Side-chain substitutions in a minibinder against a YybH family protein

The target was a YybH family protein from an unclassified Edaphobacter.

Target sequence: MRTPRRKALNPAPLLLGLSLLLVATGCQPPPPDAAAVARAQADAEATLRQLDTDWLKTAAAKDIDGWVSFYAPDAAVLAPNEPIATDHTSIRRSVAGLLTLPSLFLTWHPTRVVISQAADMGYLYGGYTLTAKDEHGLPFTDNGKILEIWKKQSDGKWKCVADTWSSDLPVPTSPAPK

Starting binder: DEMSEEARRYMRQFLRMQAAYKAYYANRGGGDDDDEDDVRLRQQLFLYYFQARRMMNRFFLDDDA

Structure prediction before any mutation:
Amino acid sequence: MRTPRRKALNPAPLLLGLSLLLVATGCQPPPPDAAAVARAQADAEATLRQLDTDWLKTAAAKDIDGWVSFYAPDAAVLAPNEPIATDHTSIRRSVAGLLTLPSLFLTWHPTRVVISQAADMGYLYGGYTLTAKDEHGLPFTDNGKILEIWKKQSDGKWKCVADTWSSDLPVPTSPAPK
Amino acid sequence: DEMSEEARRYMRQFLRMQAAYKAYYANRGGGDDDDEDDVRLRQQLFLYYFQARRMMNRFFLDDDA
């Protein structure tokens, strides 16, 4: 929305003083109006929820390349008890180790998506359930929590720039079973 | 080749979890002992052993198992 007073673009002596103040204070342009911000955030949230759904389909298909394609080139994967993976070779290796579990069924569901005011970053958290069989063919269930950080790329597509997860199963206090 | 201090810490964790996981199965009663505490312990041991095994593949193996 433009006003006639902003069209008087060069009352130079007074606006130079205001411009110097804005530069001195780390001036930020005014934010878009609240309705435009809310619409952009809602559109981004819908996009991230759909991407998260499509990402889960790669797990069901055991599609390692498809899974890795959701990560940005500079992404970091923070798998528990594993060094941070910071390149696509390391990320691919981490994902491949997960997706080769026998009888793997993996699902997750977002609880909340939060989008930045500029609609260029967001985070998503929720729960996961993983079921599989152990090395002896016995059923195994792991429930836990996910956190994903997403960033809009220069081509306008969203990529995950960081994720992590944590199991709700506690670390065993004693390995000596009955 | 000299391992980093970080890699040595992960190696010790792997060996600990592998030993615990193997000890569970060495002492397990035939596969028909399925009470809730036994199932939970088995799942805990496998989870942490599996995580440590994935870590080992990142440091020490060319191929994932």

All structures and outcomes here were computed, and none was measured experimentally.

1. The first trial was E6R+R53Y+R54E+R58V. Binder E6 grazed target P83, R53 formed a salt bridge with target E135, and R54 and R58 both paired with target E82. Incorporating these substitutions sharply reduced predicted affinity, and no reliable pose emerged. Removing positive charges and putting a glutamate near E82 probably spoiled the electrostatic match.

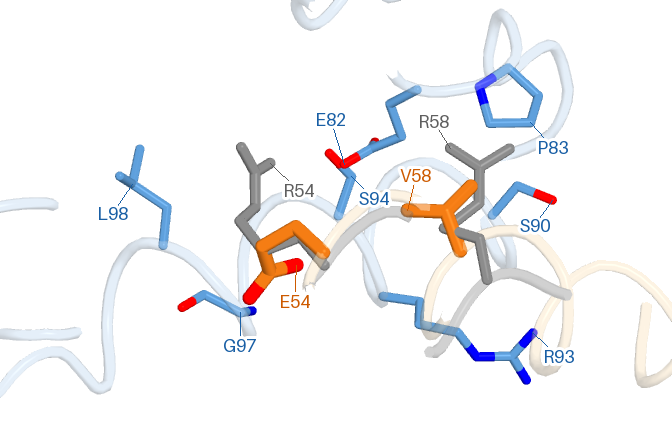
R54E+R58V laid onto the earlier pose near target E82, R93 and S94, with old side chains gray, new ones orange and target residues blue. Throughout, dashed lines are the polar contacts of just the one model drawn; the discussion ignores those that don't recur across predictions.

2. In Y21Q+D38T, binder Y21 had hydrogen-bonded to target H136 and the E135 backbone, while D38 had no steady partner. Grafting the pair onto the running best greatly loosened its predicted grip. Placement became uncertain, perhaps because glutamine could not replace the ring's packing on H136.

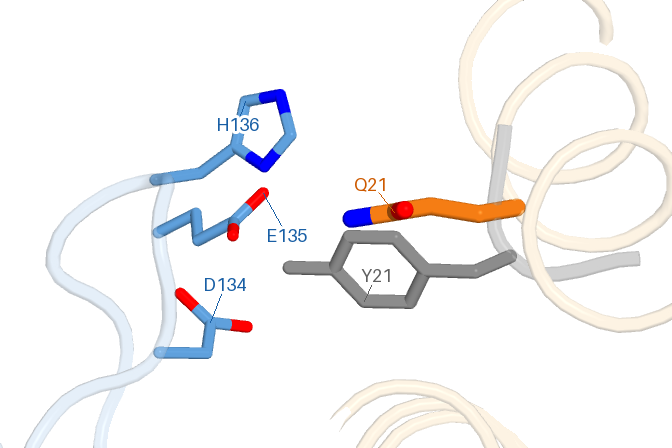
Y21Q laid onto the earlier pose beside target D134, E135 and H136.

3. Y10A+R28Q+Y49E+F50W changed binder residues that touched, respectively, target E82 and P83, L138 (lightly), E135, and L98 and L101. Against the running best, the variant was predicted to bind more weakly. With no dependable pose, repulsion between the new glutamate and E135 was only one possible cause.

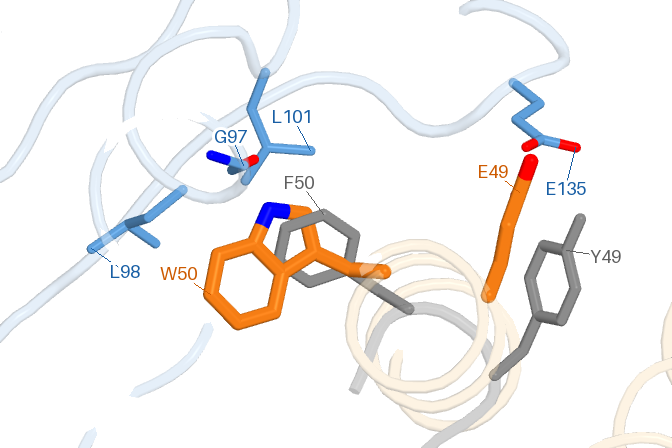
F50W+Y49E laid onto the earlier pose near target L98, L101 and E135.

4. Next came Q13H+L47V+Q51F+R54V. Binder Q13 brushed target N81, L47 packed on F140 and L169, Q51 hydrogen-bonded to N81, and R54 engaged E82 and S94. Incorporating the set lowered predicted affinity and left the pose unresolved. Phenylalanine and valine side chains cannot make those polar bonds, which may have mattered.

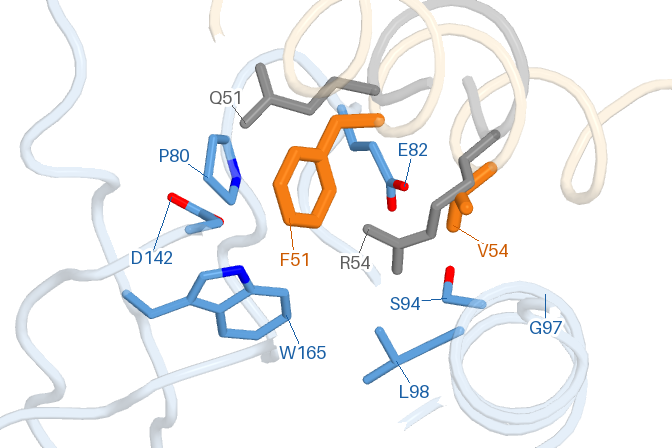
R54V+Q51F near target P80, E82 and S94.

5. In A52S+R54K, binder A52 had no steady contact, while R54 bonded to target E82 and S94 and lay against G97. Grafting these on improved the predicted grip, making this the running best. K54 kept those interactions and also reached target L98, while binder D62 gained a backbone hydrogen bond to target R93. Lysine plausibly preserved the useful charge with a better fit, although S52, still without a partner, could have helped indirectly.

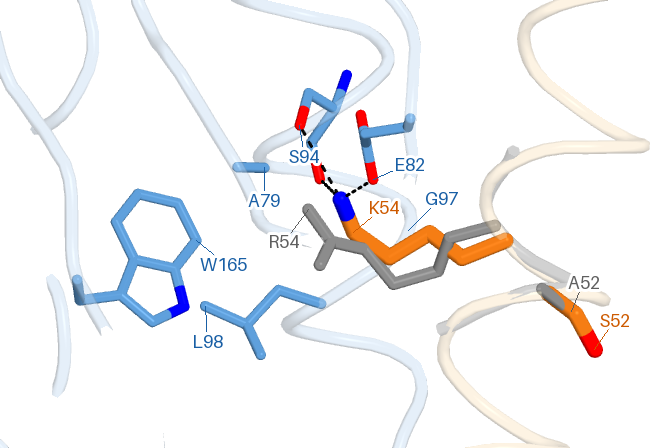
R54K+A52S near target E82, S94, G97 and L98.

6. Q43S+Q44S shortened neighboring helix residues that hydrogen-bonded to the backbone of target T141 and P170, with Q43 also packing on F140 and Q44 on L169, P170 and P172. The variant was predicted to bind tighter and became the running best. Both serines kept the backbone bonds. Binder R40 gained contacts with target D168 and L169, and binder Y21 bonded to target D134, though some contacts elsewhere lapsed. Small polar side chains may have let the helix settle more comfortably.

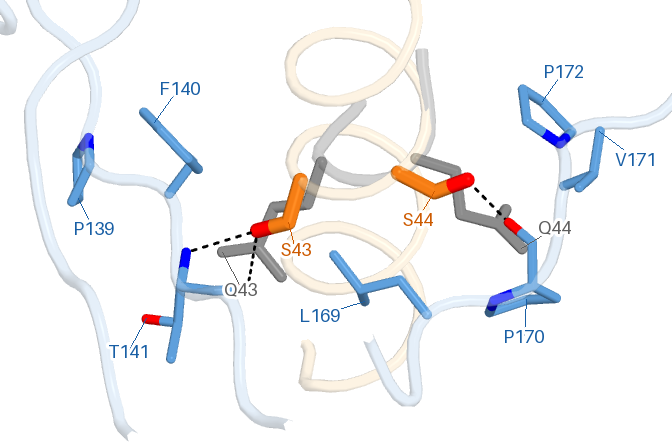
Q44S+Q43S beside target F140, T141, L169 and P170.

7. In Q18K+M55G, binder Q18 lacked a steady contact and M55 packed on target E82 and P83. Incorporating both cut predicted affinity steeply. No trustworthy pose remained, so contacts could not show whether the added charge, the glycine or their combination was responsible.

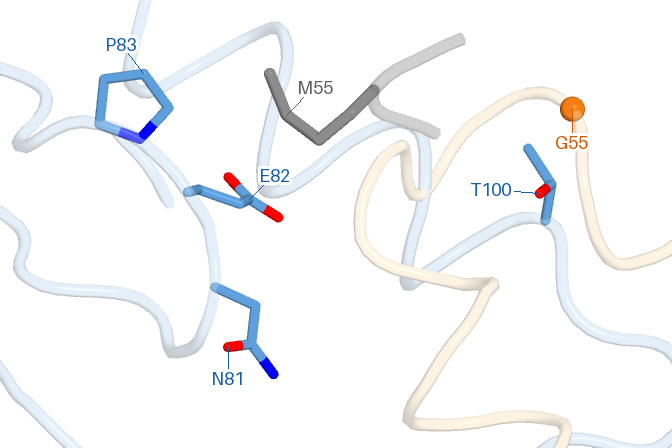
M55G laid onto the earlier pose near target N81, E82 and P83.

8. Y49R+M55L replaced the binder tyrosine bonded to target E135 and the methionine on E82 and P83. Grafting them on loosened the predicted grip considerably. R49 formed a salt bridge with E135, but the pose shifted, L55 found no steady partner, and binder Y21 lost its bonds to target E135 and H136. The new charge pair apparently did not compensate for disturbing its neighbors.

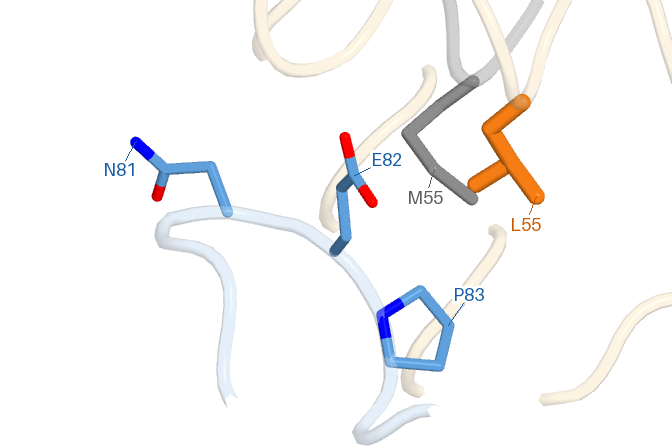
M55L near target N81, E82 and P83.

9. In Y25F+R28F, binder Y25 had hydrogen-bonded to target D134 and packed on H136 and L138, which R28 only grazed. The variant came out weaker than the running best in the prediction. F25 kept the packing without the bond, F28 made no steady contact, and binder Y48 lost contacts with target L169 and P170. The missing hydroxyl was a likely contributor.

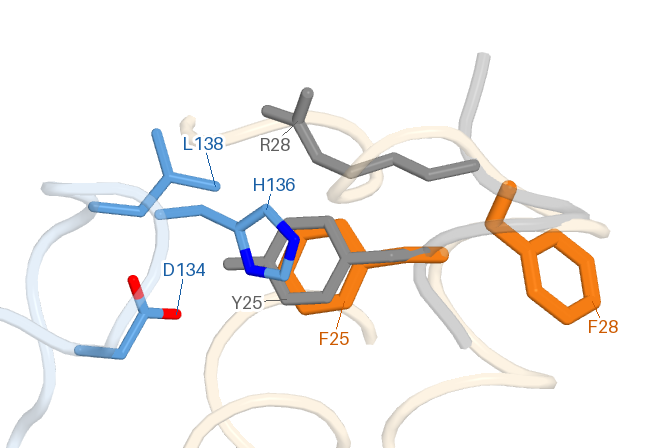
Y25F+R28F near target D134, H136 and L138.

10. Y49V+R58H altered binder Y49, bonded to target E135, and R58, which paired with target E82 while lying near the like-charged R93. Incorporating them reduced predicted affinity heavily, with no credible pose. Valine has no hydroxyl and histidine is short and mostly neutral, so both acidic residues may have lost partners.

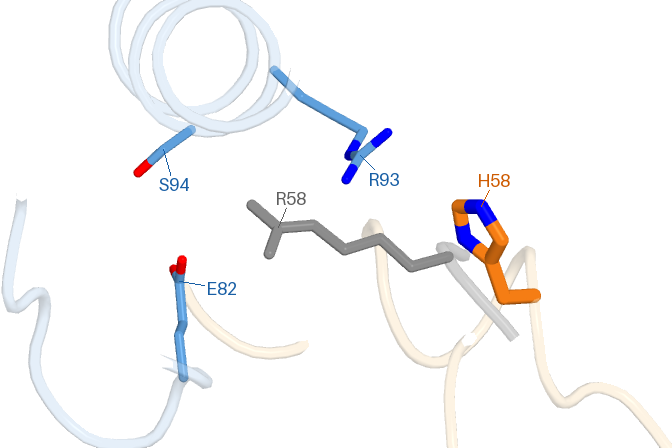
R58H laid onto the earlier pose near target E82 and R93.

11. A20L+F50L+M55G+A65E followed. Binder A20 packed on target P175, F50 on L101, and M55 on E82 and P83, while terminal A65 had no steady contact. Grafting the set on greatly weakened the predicted grip. The binder could not be placed reliably. Reduced hydrophobic coverage by L50 was one untested explanation.

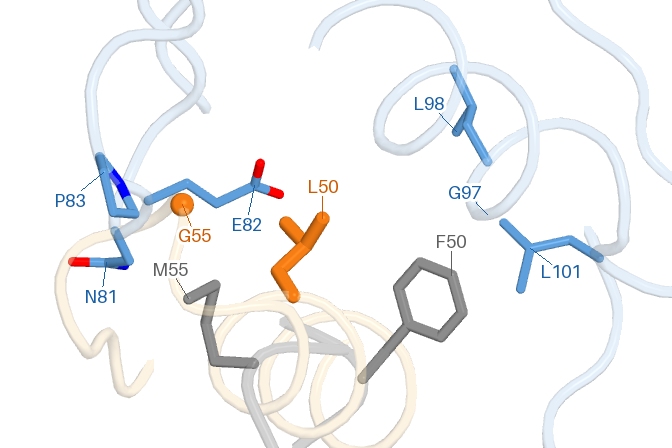
M55G+F50L laid onto the earlier pose near target E82, P83, L98 and L101.

12. Q51N+R58Y changed the binder's hydrogen-bond partner for target N81 and a salt-bridge partner for target E82. Compared with the running best, predicted binding was far weaker and the pose uncertain. Asparagine may have been too short, and tyrosine lacked arginine's charge.

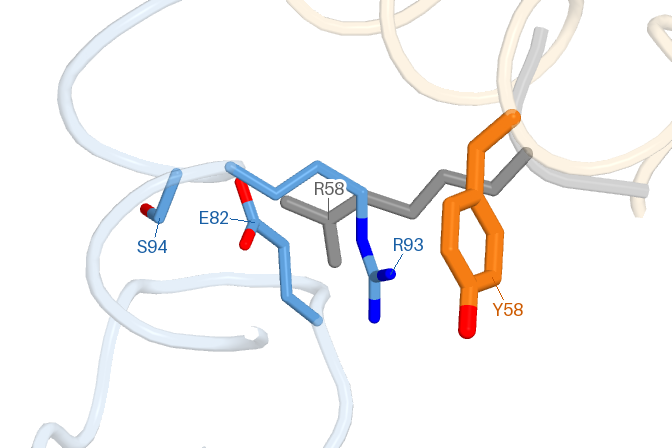
R58Y laid onto the earlier pose near target E82 and R93.

13. In A20L+Y25I+F50L+R58Q, the old binder residues had touched, respectively, target P175, the D134 to L138 stretch, L101, and E82 and R93. Incorporating these caused a large drop in predicted affinity. L20 only skimmed P175 and L50 still met L101, but I25 retained only H136, Q58 lost the salt bridge, and binder Y21 came away from H136. Weakened polar anchoring at both ends of the interface was a plausible cause.

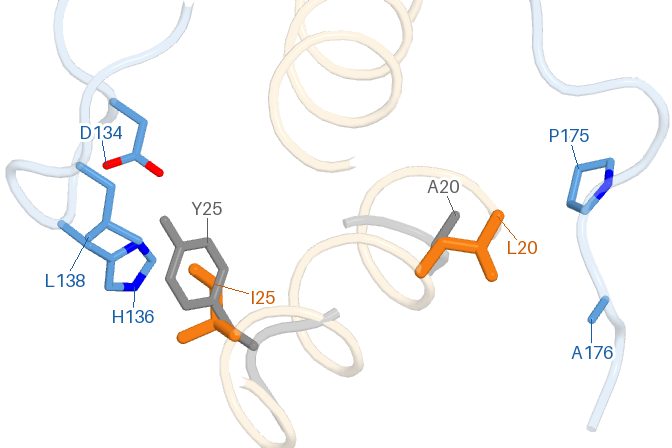
Y25I+A20L near target D134, H136, L138 and P175.

14. Y21W+L45F+F46V+Y49W involved binder Y21 on target D134 to H136, L45 on P172, F46 on L101, D134 and F140, and Y49 on E135. Grafting them on loosened the predicted grip drastically. No firm pose appeared, possibly because the reshaped side chains no longer fitted around target D134 and E135.

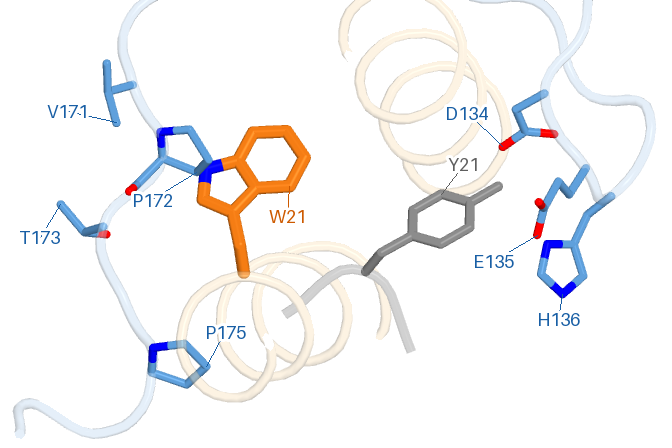
Y21W laid onto the earlier pose near target D134, E135 and H136.

15. In R42Q+S44Q, binder R42 had packed on target L138 and bonded to the P139 backbone, and S44 to the P170 backbone. The variant was predicted to bind far more weakly than the running best, with no settled pose. Earlier designs had docked with Q44, which cast suspicion on losing R42 without isolating it.

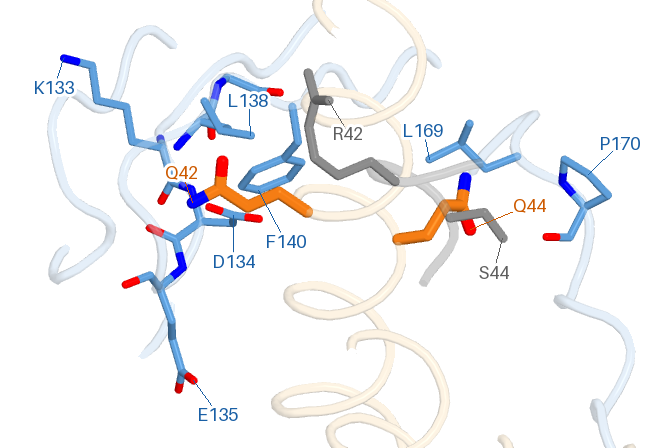
S44Q+R42Q laid onto the earlier pose near target L138, P139 and P170.

16. Y25K+S44W replaced binder Y25, on target D134, H136 and L138, and S44, bonded to the target P170 backbone. Incorporating the pair lowered predicted affinity severely and gave no convincing pose. Lysine lacked the ring, and tryptophan may have crowded the target's proline-rich loop.

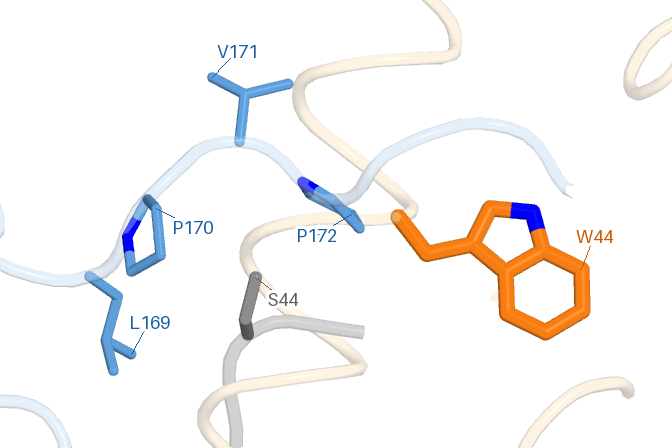
S44W laid onto the earlier pose beside target L169, P170 and P172.

17. In A20L+E36P+F46Y+M55G, binder A20 had packed on target P175, F46 on L101, D134 and F140, and M55 on E82 and P83, while E36 had no steady partner. Grafting these on tightened the predicted grip, giving a new running best. L20 met target T173 and S174, Y46 traded L101 for E135, G55 skimmed N81 to P83, and P36 made no steady contact. Binder Y10 gained contacts with target N81 and E82, perhaps using space the methionine had vacated, while binder R40 lost its hold on target D168 and L169. A20L and M55G had also appeared in losing variants, so context evidently mattered, and no single substitution could take the credit.

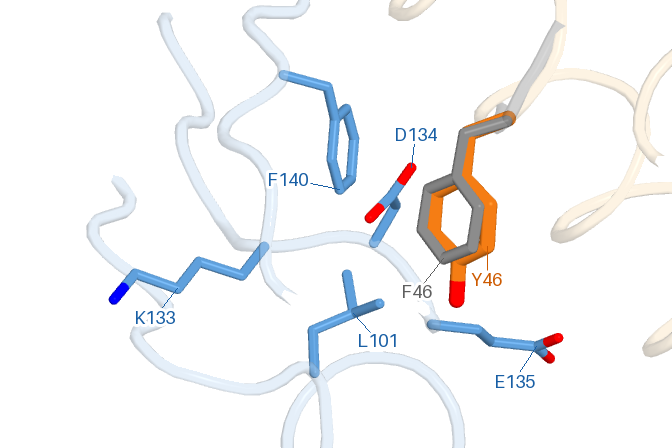
F46Y near target L101, D134, E135 and F140.

The design from trial 17 was the overall best, with a confidently modelled interface and far better predicted binding than the start. It carried A52S+R54K, Q43S+Q44S and A20L+E36P+F46Y+M55G.

Final binder: DEMSEEARRYMRQFLRMQALYKAYYANRGGGDDDDPDDVRLRSSLYLYYFQSRKGMNRFFLDDDA

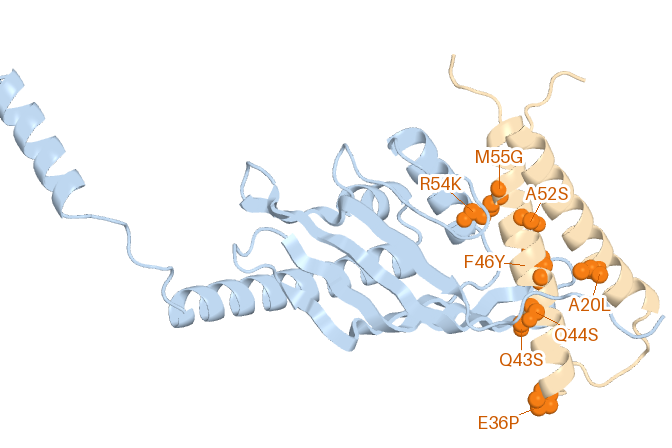
The final complex, with the target pale blue, the binder pale orange and side chains that differ from the start as orange spheres.

Since substitutions always came in groups, preferences at single positions remained inferences. The predictions favored tyrosines at binder 21, 25 and 49, combining ring packing with hydrogen bonds to target D134, E135 and H136. They favored positive side chains at binder 53 and 54, facing target E135 and E82. They also favored keeping binder R42 for the target P139 backbone, Q51 for N81, and R58, which ended up bonded to the backbone of P83 and I84.

Small polar residues suited binder 43 and 44, against the target backbone at T141 and P170. Hydrophobic or aromatic residues at binder 45 to 48 and 50 covered target L98, L101, F140 and L169 to P172, while binder Y10 and F59 rested on target P83.

The combinations to avoid, by these predictions, were those that put acids opposite target E82 or E135, replaced the anchoring tyrosines or R58, or added bulk at binder 44. Leucine at 20 and glycine at 55 were favored only together with P36 and Y46.